The target is the phosphocarrier protein HPr from Peptococcaceae, a small protein of the kind that relays phosphate during bacterial sugar uptake.

Target sequence: MEREIIIKNRSGLHARPAAKLVAFAKGFAEKITLSKGEKSAPATSLLAILGLGISQGDKVKVAVEGEEAEQVLDQFAQFAEQLAQEEAR

Starting binder, a 64-residue minibinder: MSKKEQLETLQRVKQTLDGIAMGGLDWADAVGSRRAERLWLRLIRVLSRPFRVVQRMEAVVRAQ

Co-folded model of the target and the binder:
Amino acid sequence: MEREIIIKNRSGLHARPAAKLVAFAKGFAEKITLSKGEKSAPATSLLAILGLGISQGDKVKVAVEGEEAEQVLDQFAQFAEQLAQEEAR
Amino acid sequence: MSKKEQLETLQRVKQTLDGIAMGGLDWADAVGSRRAERLWLRLIRVLSRPFRVVQRMEAVVRAQ
Repeated sequence: MEREIIIKNRSGLHARPAAKLVAFAKGFAEKITLSKGEKSAPATSLLAILGLGISQGDKVKVAVEGEEAEQVLDQFAQFAEQLAQEEAR
Repeated sequence: MSKKEQLETLQRVKQTLDGIAMGGLDWADAVGSRRAERLWLRLIRVLSRPFRVVQRMEAVVRAQ
């Protein structure tokens, strides 16, 4: 199951929002993978995610594997959007 | 050392680097120090380079 999201954080997925995403992703048994272009990273690895170089406005593919992949994908995408909204305040 | 063992070792190095990065932020949050957090965020950016080197080593091993 995969979905493309746009990262709206002003400074992209820098270390602080990336760390929050990692902590959130670790709460799921399902495998979550983030991709930008030809690069991918498990959502549970902070340093791998930072290596993707995600800037504001970038399209990021979120892929989820497992029994409840669609529900997990919905929650993960929703959390990522909340992080951008919190940063904008 | 076998190809499998080489890849497993590189994976453990990556996991260690990630643990240092996350552990430092967890510690800074628990202490409540913004100075500690800023220092750890800088260290995390530094850790990204050795992490990428390990990723390149993995690619070399897999291509063998």

The site is mostly helical. One part runs from target A15 to K26, mixing small hydrophobic side chains with basic ones such as R16. The other is the greasy stretch of L46, L47, A48 and L50, just after the loop residue S45. All structures and outcomes here are computed, and none comes from a binding measurement.

The binder meets this surface with two helices. On its first helix, D18 hydrogen-bonds to target S45 and the backbone of L46 and L47, A21 rests on target L47, and M22 lies against target A19, V22 and L46. On its second, E37 forms a salt bridge with target R16, I44 contacts target L46, and F51 covers target L47 and A48. The binder has its own L47, which meets the target's L47. Substitutions always refer to the binder, and each round starts from the incumbent, the best design so far.

Round 1 makes D18W+D29W, and the binder is now predicted to engage the target far less readily. No reliable bound arrangement emerges. Binder D29, on the first helix, has no consistent contact to lose, whereas D18 holds a whole hydrogen-bond network. A carboxylate suits the exposed backbone NH groups at the start of a helix, and tryptophan cannot accept those bonds. That makes D18W the likelier cause, though the two are not separated.

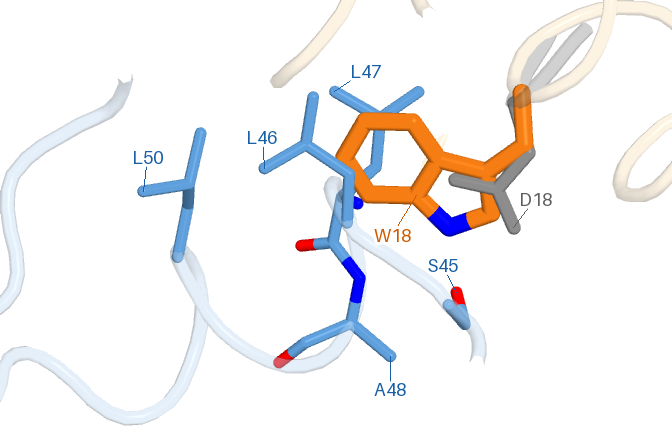
D18W laid onto the earlier design's pose near target S45, L46 and L47, with the old side chain gray, the new one orange and target residues blue. Here and below, any dashes link polar atoms that lie close in one sampled model; the text counts only contacts that most of the models share.

Round 2 brings G19K+L41I, and predicted affinity improves greatly over the incumbent. Binder position 19 makes no lasting contact as either residue. On the second helix, L41 grazes target A15 and R16, while I41 grazes only A15. The real change is next door, where binder W40 now settles against target A15, R16 and A19. Isoleucine may give the ring room, or lysine may steady the first helix better than glycine. Both substitutions are carried forward.

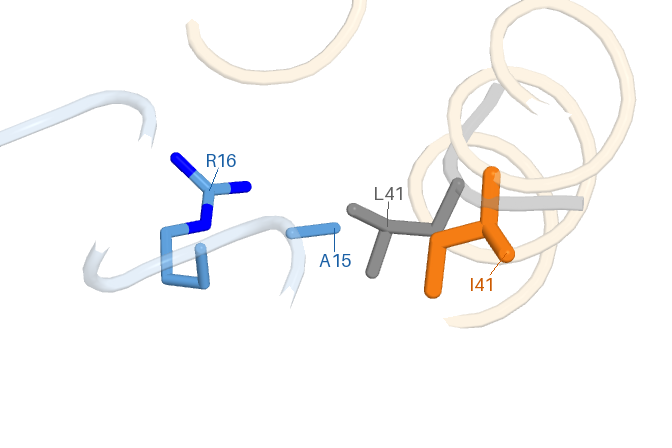
L41I beside target A15 and R16.

In round 3, after L17M+D18N, the modelled affinity is lower. Binder position 17 only brushes target L47 either way, and N18 keeps the aspartate's hydrogen bonds. A neutral amide probably makes them weaker than a charged carboxylate does. Farther off, binder W40 loses its three target partners while I41 moves onto A15, so the cost may not be purely local.

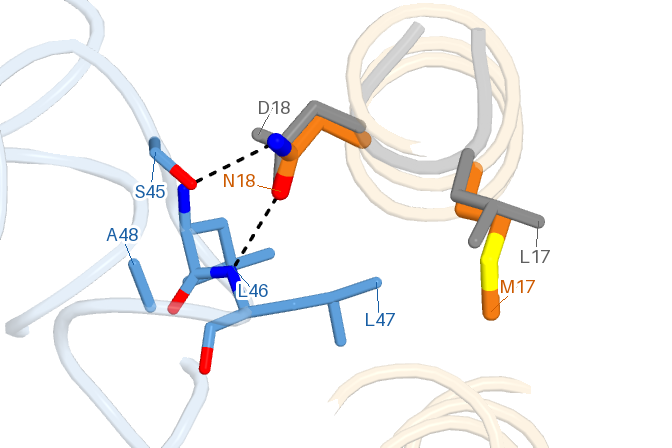
D18N and L17M with target S45, L46, L47 and A48.

Round 4, D18S+I44L, is expected to weaken the complex severely, and the binder finds no dependable placement. Serine is uncharged and probably too short to span target S45 and the neighboring backbone as D18 does. Leucine at binder 44 also reshapes a hydrophobic side chain facing target L46 and could contribute. Still, every replacement of D18 so far has come with a loss.

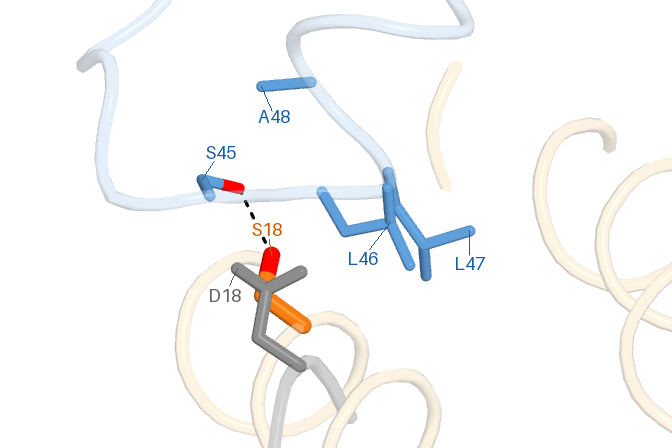
D18S near target S45, L46, L47 and A48.

Applied to the incumbent in round 5, L17W+F51M disfavors binding in the prediction. The large W17 gets no more hold on target L47 than leucine did. M51 still reaches target L47 and A48, but a flexible chain may cover them less well than a flat ring. Binder W40 again loses its contacts, and new ones from L25 and E37 to target R16 and from I41 to A15 apparently do not compensate.

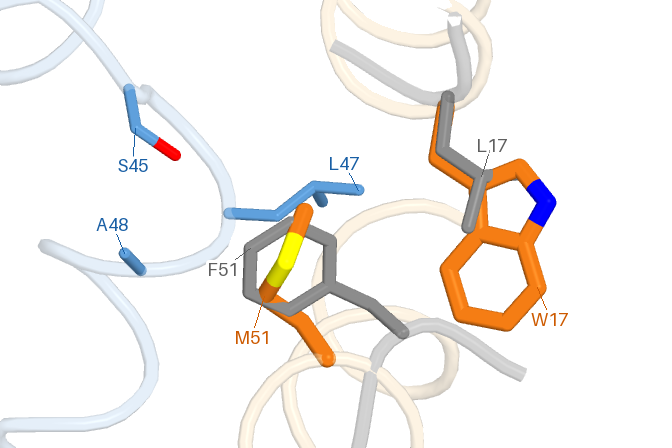
F51M and L17W with target S45, L47 and A48.

Swap in A21W+M22L for round 6 and you get a much weaker predicted binder, with no trustworthy docked structure. Binder A21 sits directly against target L47, where tryptophan may simply not fit. Branched leucine may also fail to follow methionine's path between target V22 and L46. Either could account for the result.

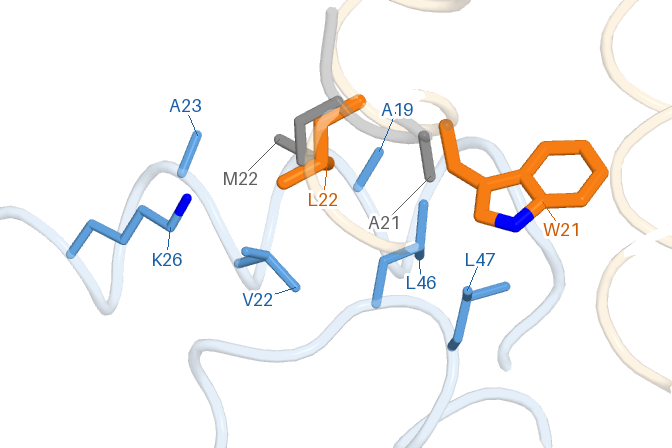
M22L and A21W near target A19, V22, L46 and L47.

Round 7 makes L25Y+P50A, and the binder is now predicted to engage the target more readily. On the first helix, L25 only skims target R16 and A19, whereas Y25 lies firmly against both. An aromatic ring suits an arginine neighbor, offering a broad face to its aliphatic stem and charged tip. Binder position 50 has no regular target contact before or after, but removing a proline may help the second helix. The credit cannot be divided, and both join the incumbent.

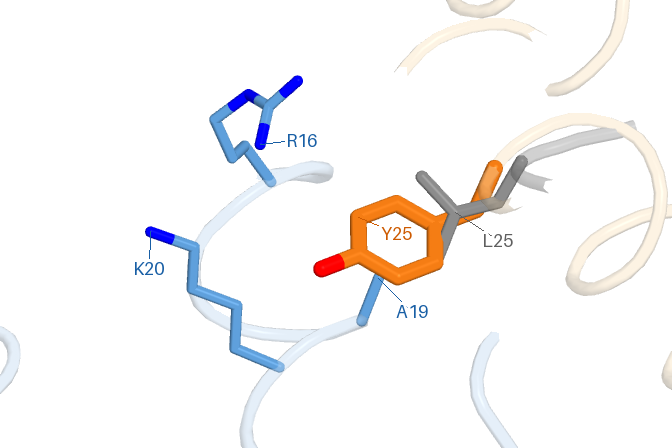
L25Y beside target R16, A19 and K20.

Round 8 brings M22E+L47F, and predicted affinity falls far below the incumbent's. Binder E22 gains a salt bridge with target K26 and still meets L46, but gives up methionine's contacts with A19 and V22. Binder F47 contacts target L47 just as the leucine did. An exposed ion pair looks like poor payment for lost hydrophobic packing, although the larger F47 may share the blame.

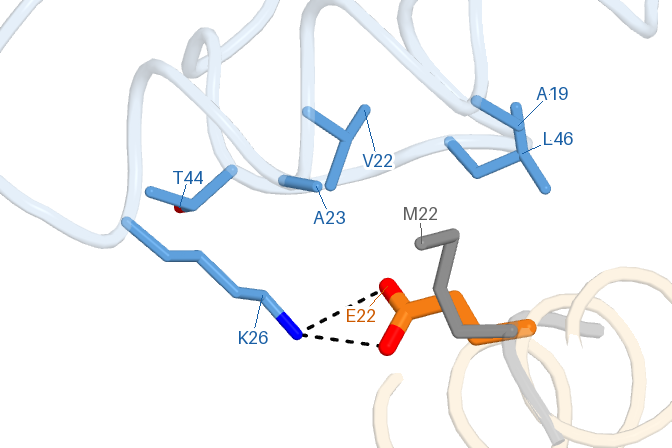
M22E among target A19, V22, K26 and L46.

In round 9, after M1P+E37D, the computed affinity is about the same. The binder's first residue makes no persistent contact in either form, and the shorter D37 still forms the salt bridge with target R16. A long, mobile arginine can presumably reach either acid. The incumbent stays.

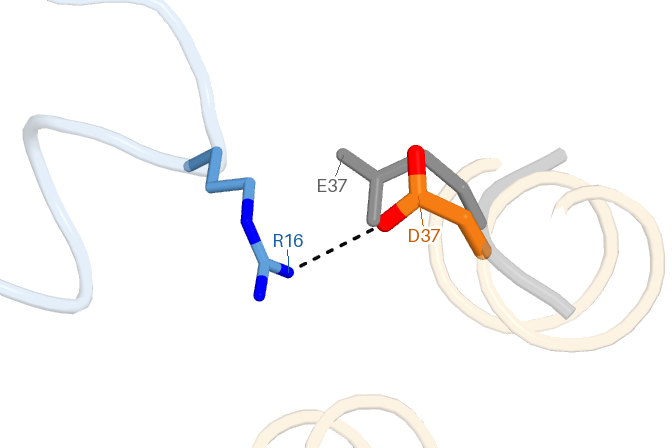
E37D beside target R16.

Round 10, Y25E+F51L, is expected to weaken the complex sharply. Binder E25 trades the ring's packing on target R16 and A19 for a salt bridge with R16, and L51 keeps target L47 but loses A48. Binder M22 also shifts from its hydrophobic partners to target K26, while I44 picks up target L47. As in round 8, a new charge pair fails to rescue a design that has shed packing.

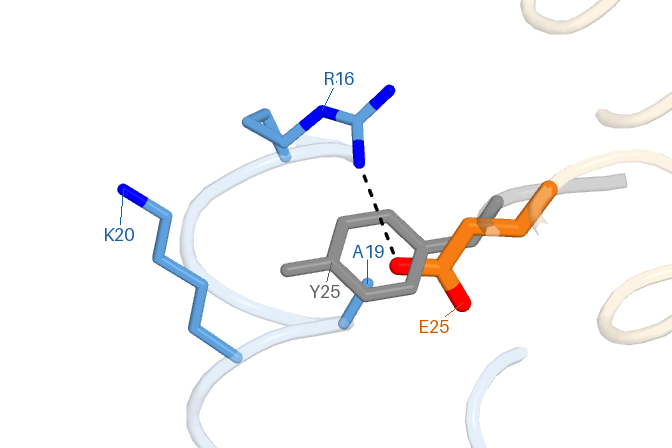
Y25E with target R16, A19 and K20.

Applied to the incumbent in round 11, Y25Q+I44V is predicted to disfavor binding. Binder Q25 makes only glancing contact with target R16 and A19, and M22 loses A19 and V22. Position 44 is marginal by now, skimming target L46, L47 and L50 as isoleucine and A15, L47 and L50 as valine. The missing ring is thus the more plausible cause, which fits the leucine and glutamate results at 25.

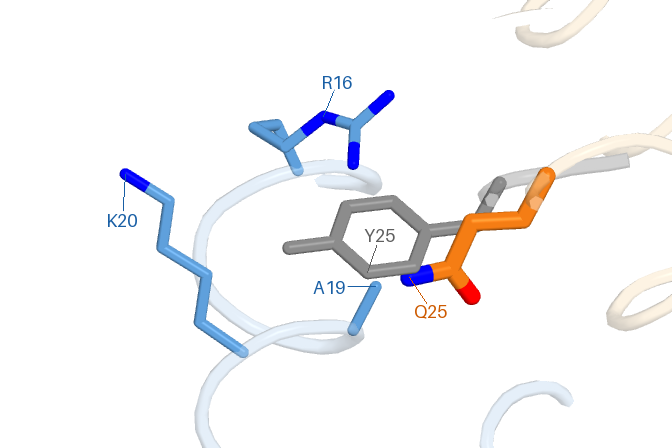
Y25Q with target R16, A19 and K20.

Swap in L17F+A21D for round 12 and the modelled binder ends up far weaker. F17 makes fuller contact with target L47, but D21 moves from that leucine to L46, putting a charge against a greasy surface. Binder W40 gains target L46 and I44 gains target L47, yet D18 loses its packing on target L47 and both backbone hydrogen bonds. Disturbing that network probably outweighs the added contacts, whichever substitution is responsible.

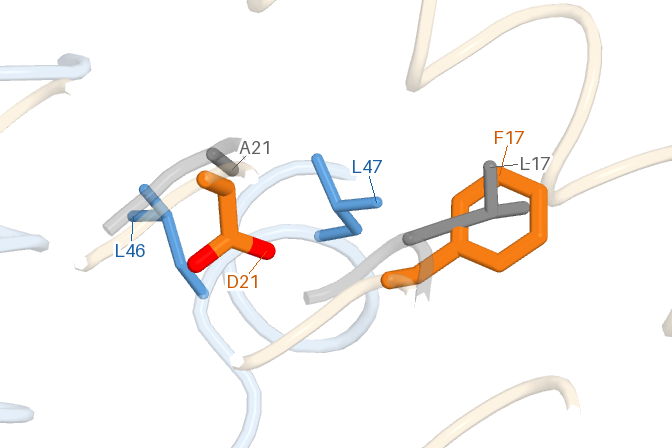
A21D and L17F beside target L46 and L47.

Round 13 makes M22T+S48N, and the binder is now predicted to engage the target far less readily. The short T22 only just reaches target V22, K26 and L46, and loses A19. On the second helix, S48 lightly touches target L47 and L50, and N48 only L47. The larger change is at 22, suggesting again that this patch needs a long nonpolar side chain.

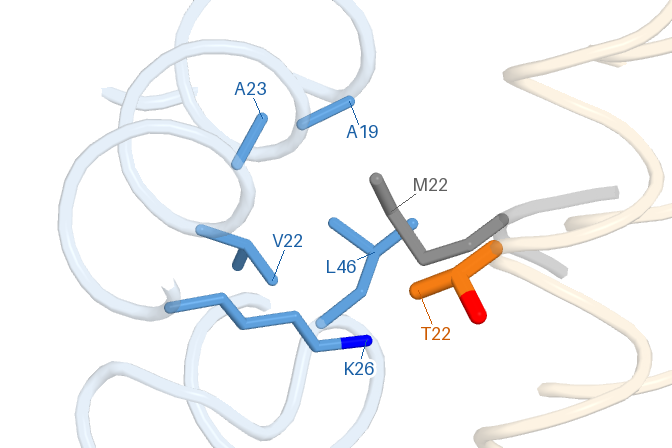
M22T among target A19, V22, K26 and L46.

Round 14 brings E37N+F51W, and predicted affinity holds at about the incumbent's level. Binder N37 replaces the salt bridge to target R16 with a hydrogen bond, while W51 covers target L47 and A48 as phenylalanine did. Unless the effects cancel, position 37 can do without a charge and 51 accepts a larger aromatic. Neither substitution is kept.

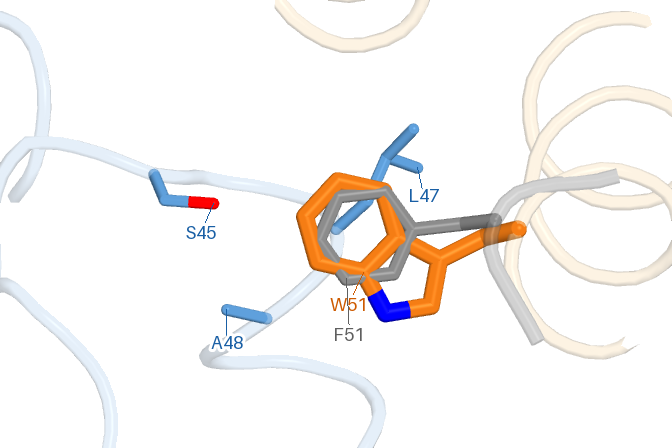
F51W with target S45, L47 and A48.

In round 15, after E37D+F51M, the computed affinity is lower. D37 preserves the salt bridge to target R16, but M51 contacts target L47 without A48, and binder D18 loses its packing on target L47. Since E37D looked harmless in round 9, F51M is the likely cause, consistent with round 5.

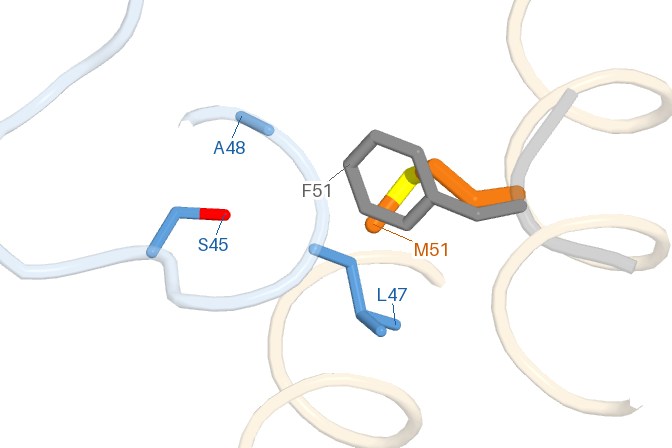
F51M with target S45, L47 and A48.

Round 16, A21G+S48L, is expected to leave the complex about as strong as before. Without its methyl group, binder G21 loses target L47 and only brushes L46. Meanwhile L48 turns serine's faint contacts with target L47 and L50 into proper hydrophobic packing. A loss and a gain may be offsetting each other, or both may be minor. The incumbent is unchanged.

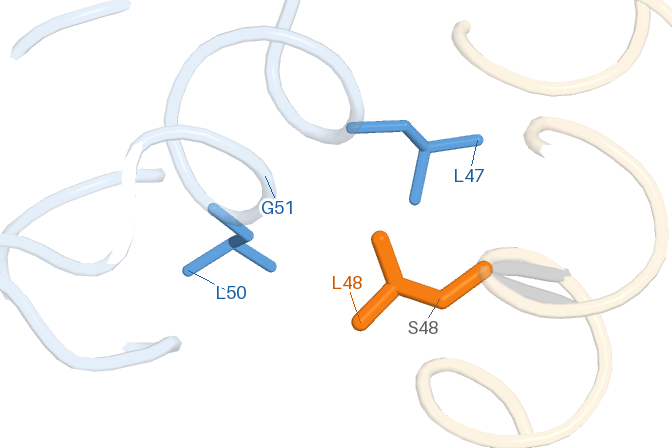
S48L beside target L47, L50 and G51.

Applied to the incumbent in round 17, S33T+R34E is roughly neutral for predicted binding. Binder 33 lies in a loop and 34 in the second helix, and neither holds a target contact before or after. That is probably why even a charge reversal goes unnoticed, and the pair is not adopted.

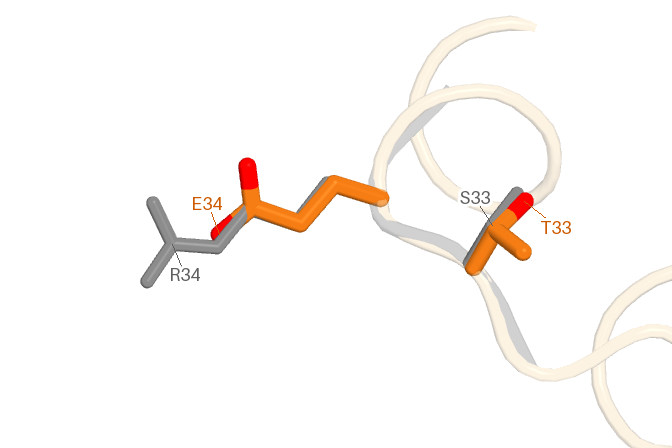
S33T and R34E, with no target residue close enough to be drawn.

The best design overall is the round 7 incumbent, carrying G19K+L25Y+L41I+P50A. It is predicted to bind far better than the start, with a confidently modelled interface.

Final sequence: MSKKEQLETLQRVKQTLDKIAMGGYDWADAVGSRRAERLWIRLIRVLSRAFRVVQRMEAVVRAQ

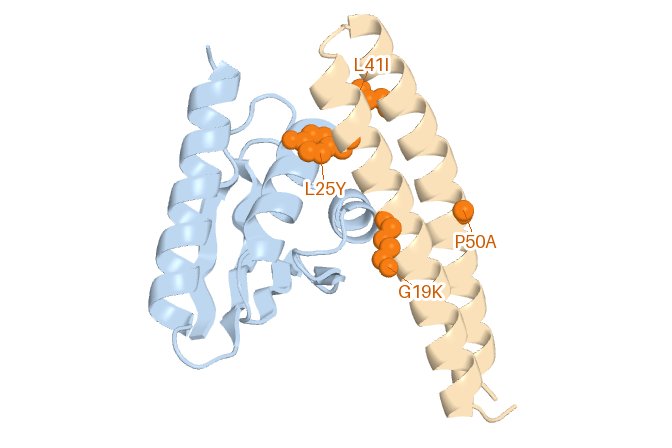
The whole final complex, with the target pale blue, the binder pale orange and the side chains that differ from the start as orange spheres.

For this target, the predictions favor a precise polar anchor surrounded by hydrophobic packing, bearing in mind that every substitution was tried in a pair. The anchor is aspartate at binder 18, bonded to target S45 and the backbone of L46 and L47. Around it they favor a small residue at binder 21, methionine at 22 across target A19, V22 and L46, leucine at 47 against the target's L47, and an aromatic at 51 over target L47 and A48.

At target R16, the predictions favor aromatic cover from binder Y25 and W40, which both also reach A19, with W40 extending to A15. Binder D29 and E37 add salt bridges to R16 in the final model, though 37 seems to tolerate aspartate or asparagine. The things to avoid are replacing D18, putting bulk or charge at 21, and giving up the packing at 22, 25 or 51, even when a new salt bridge comes in exchange.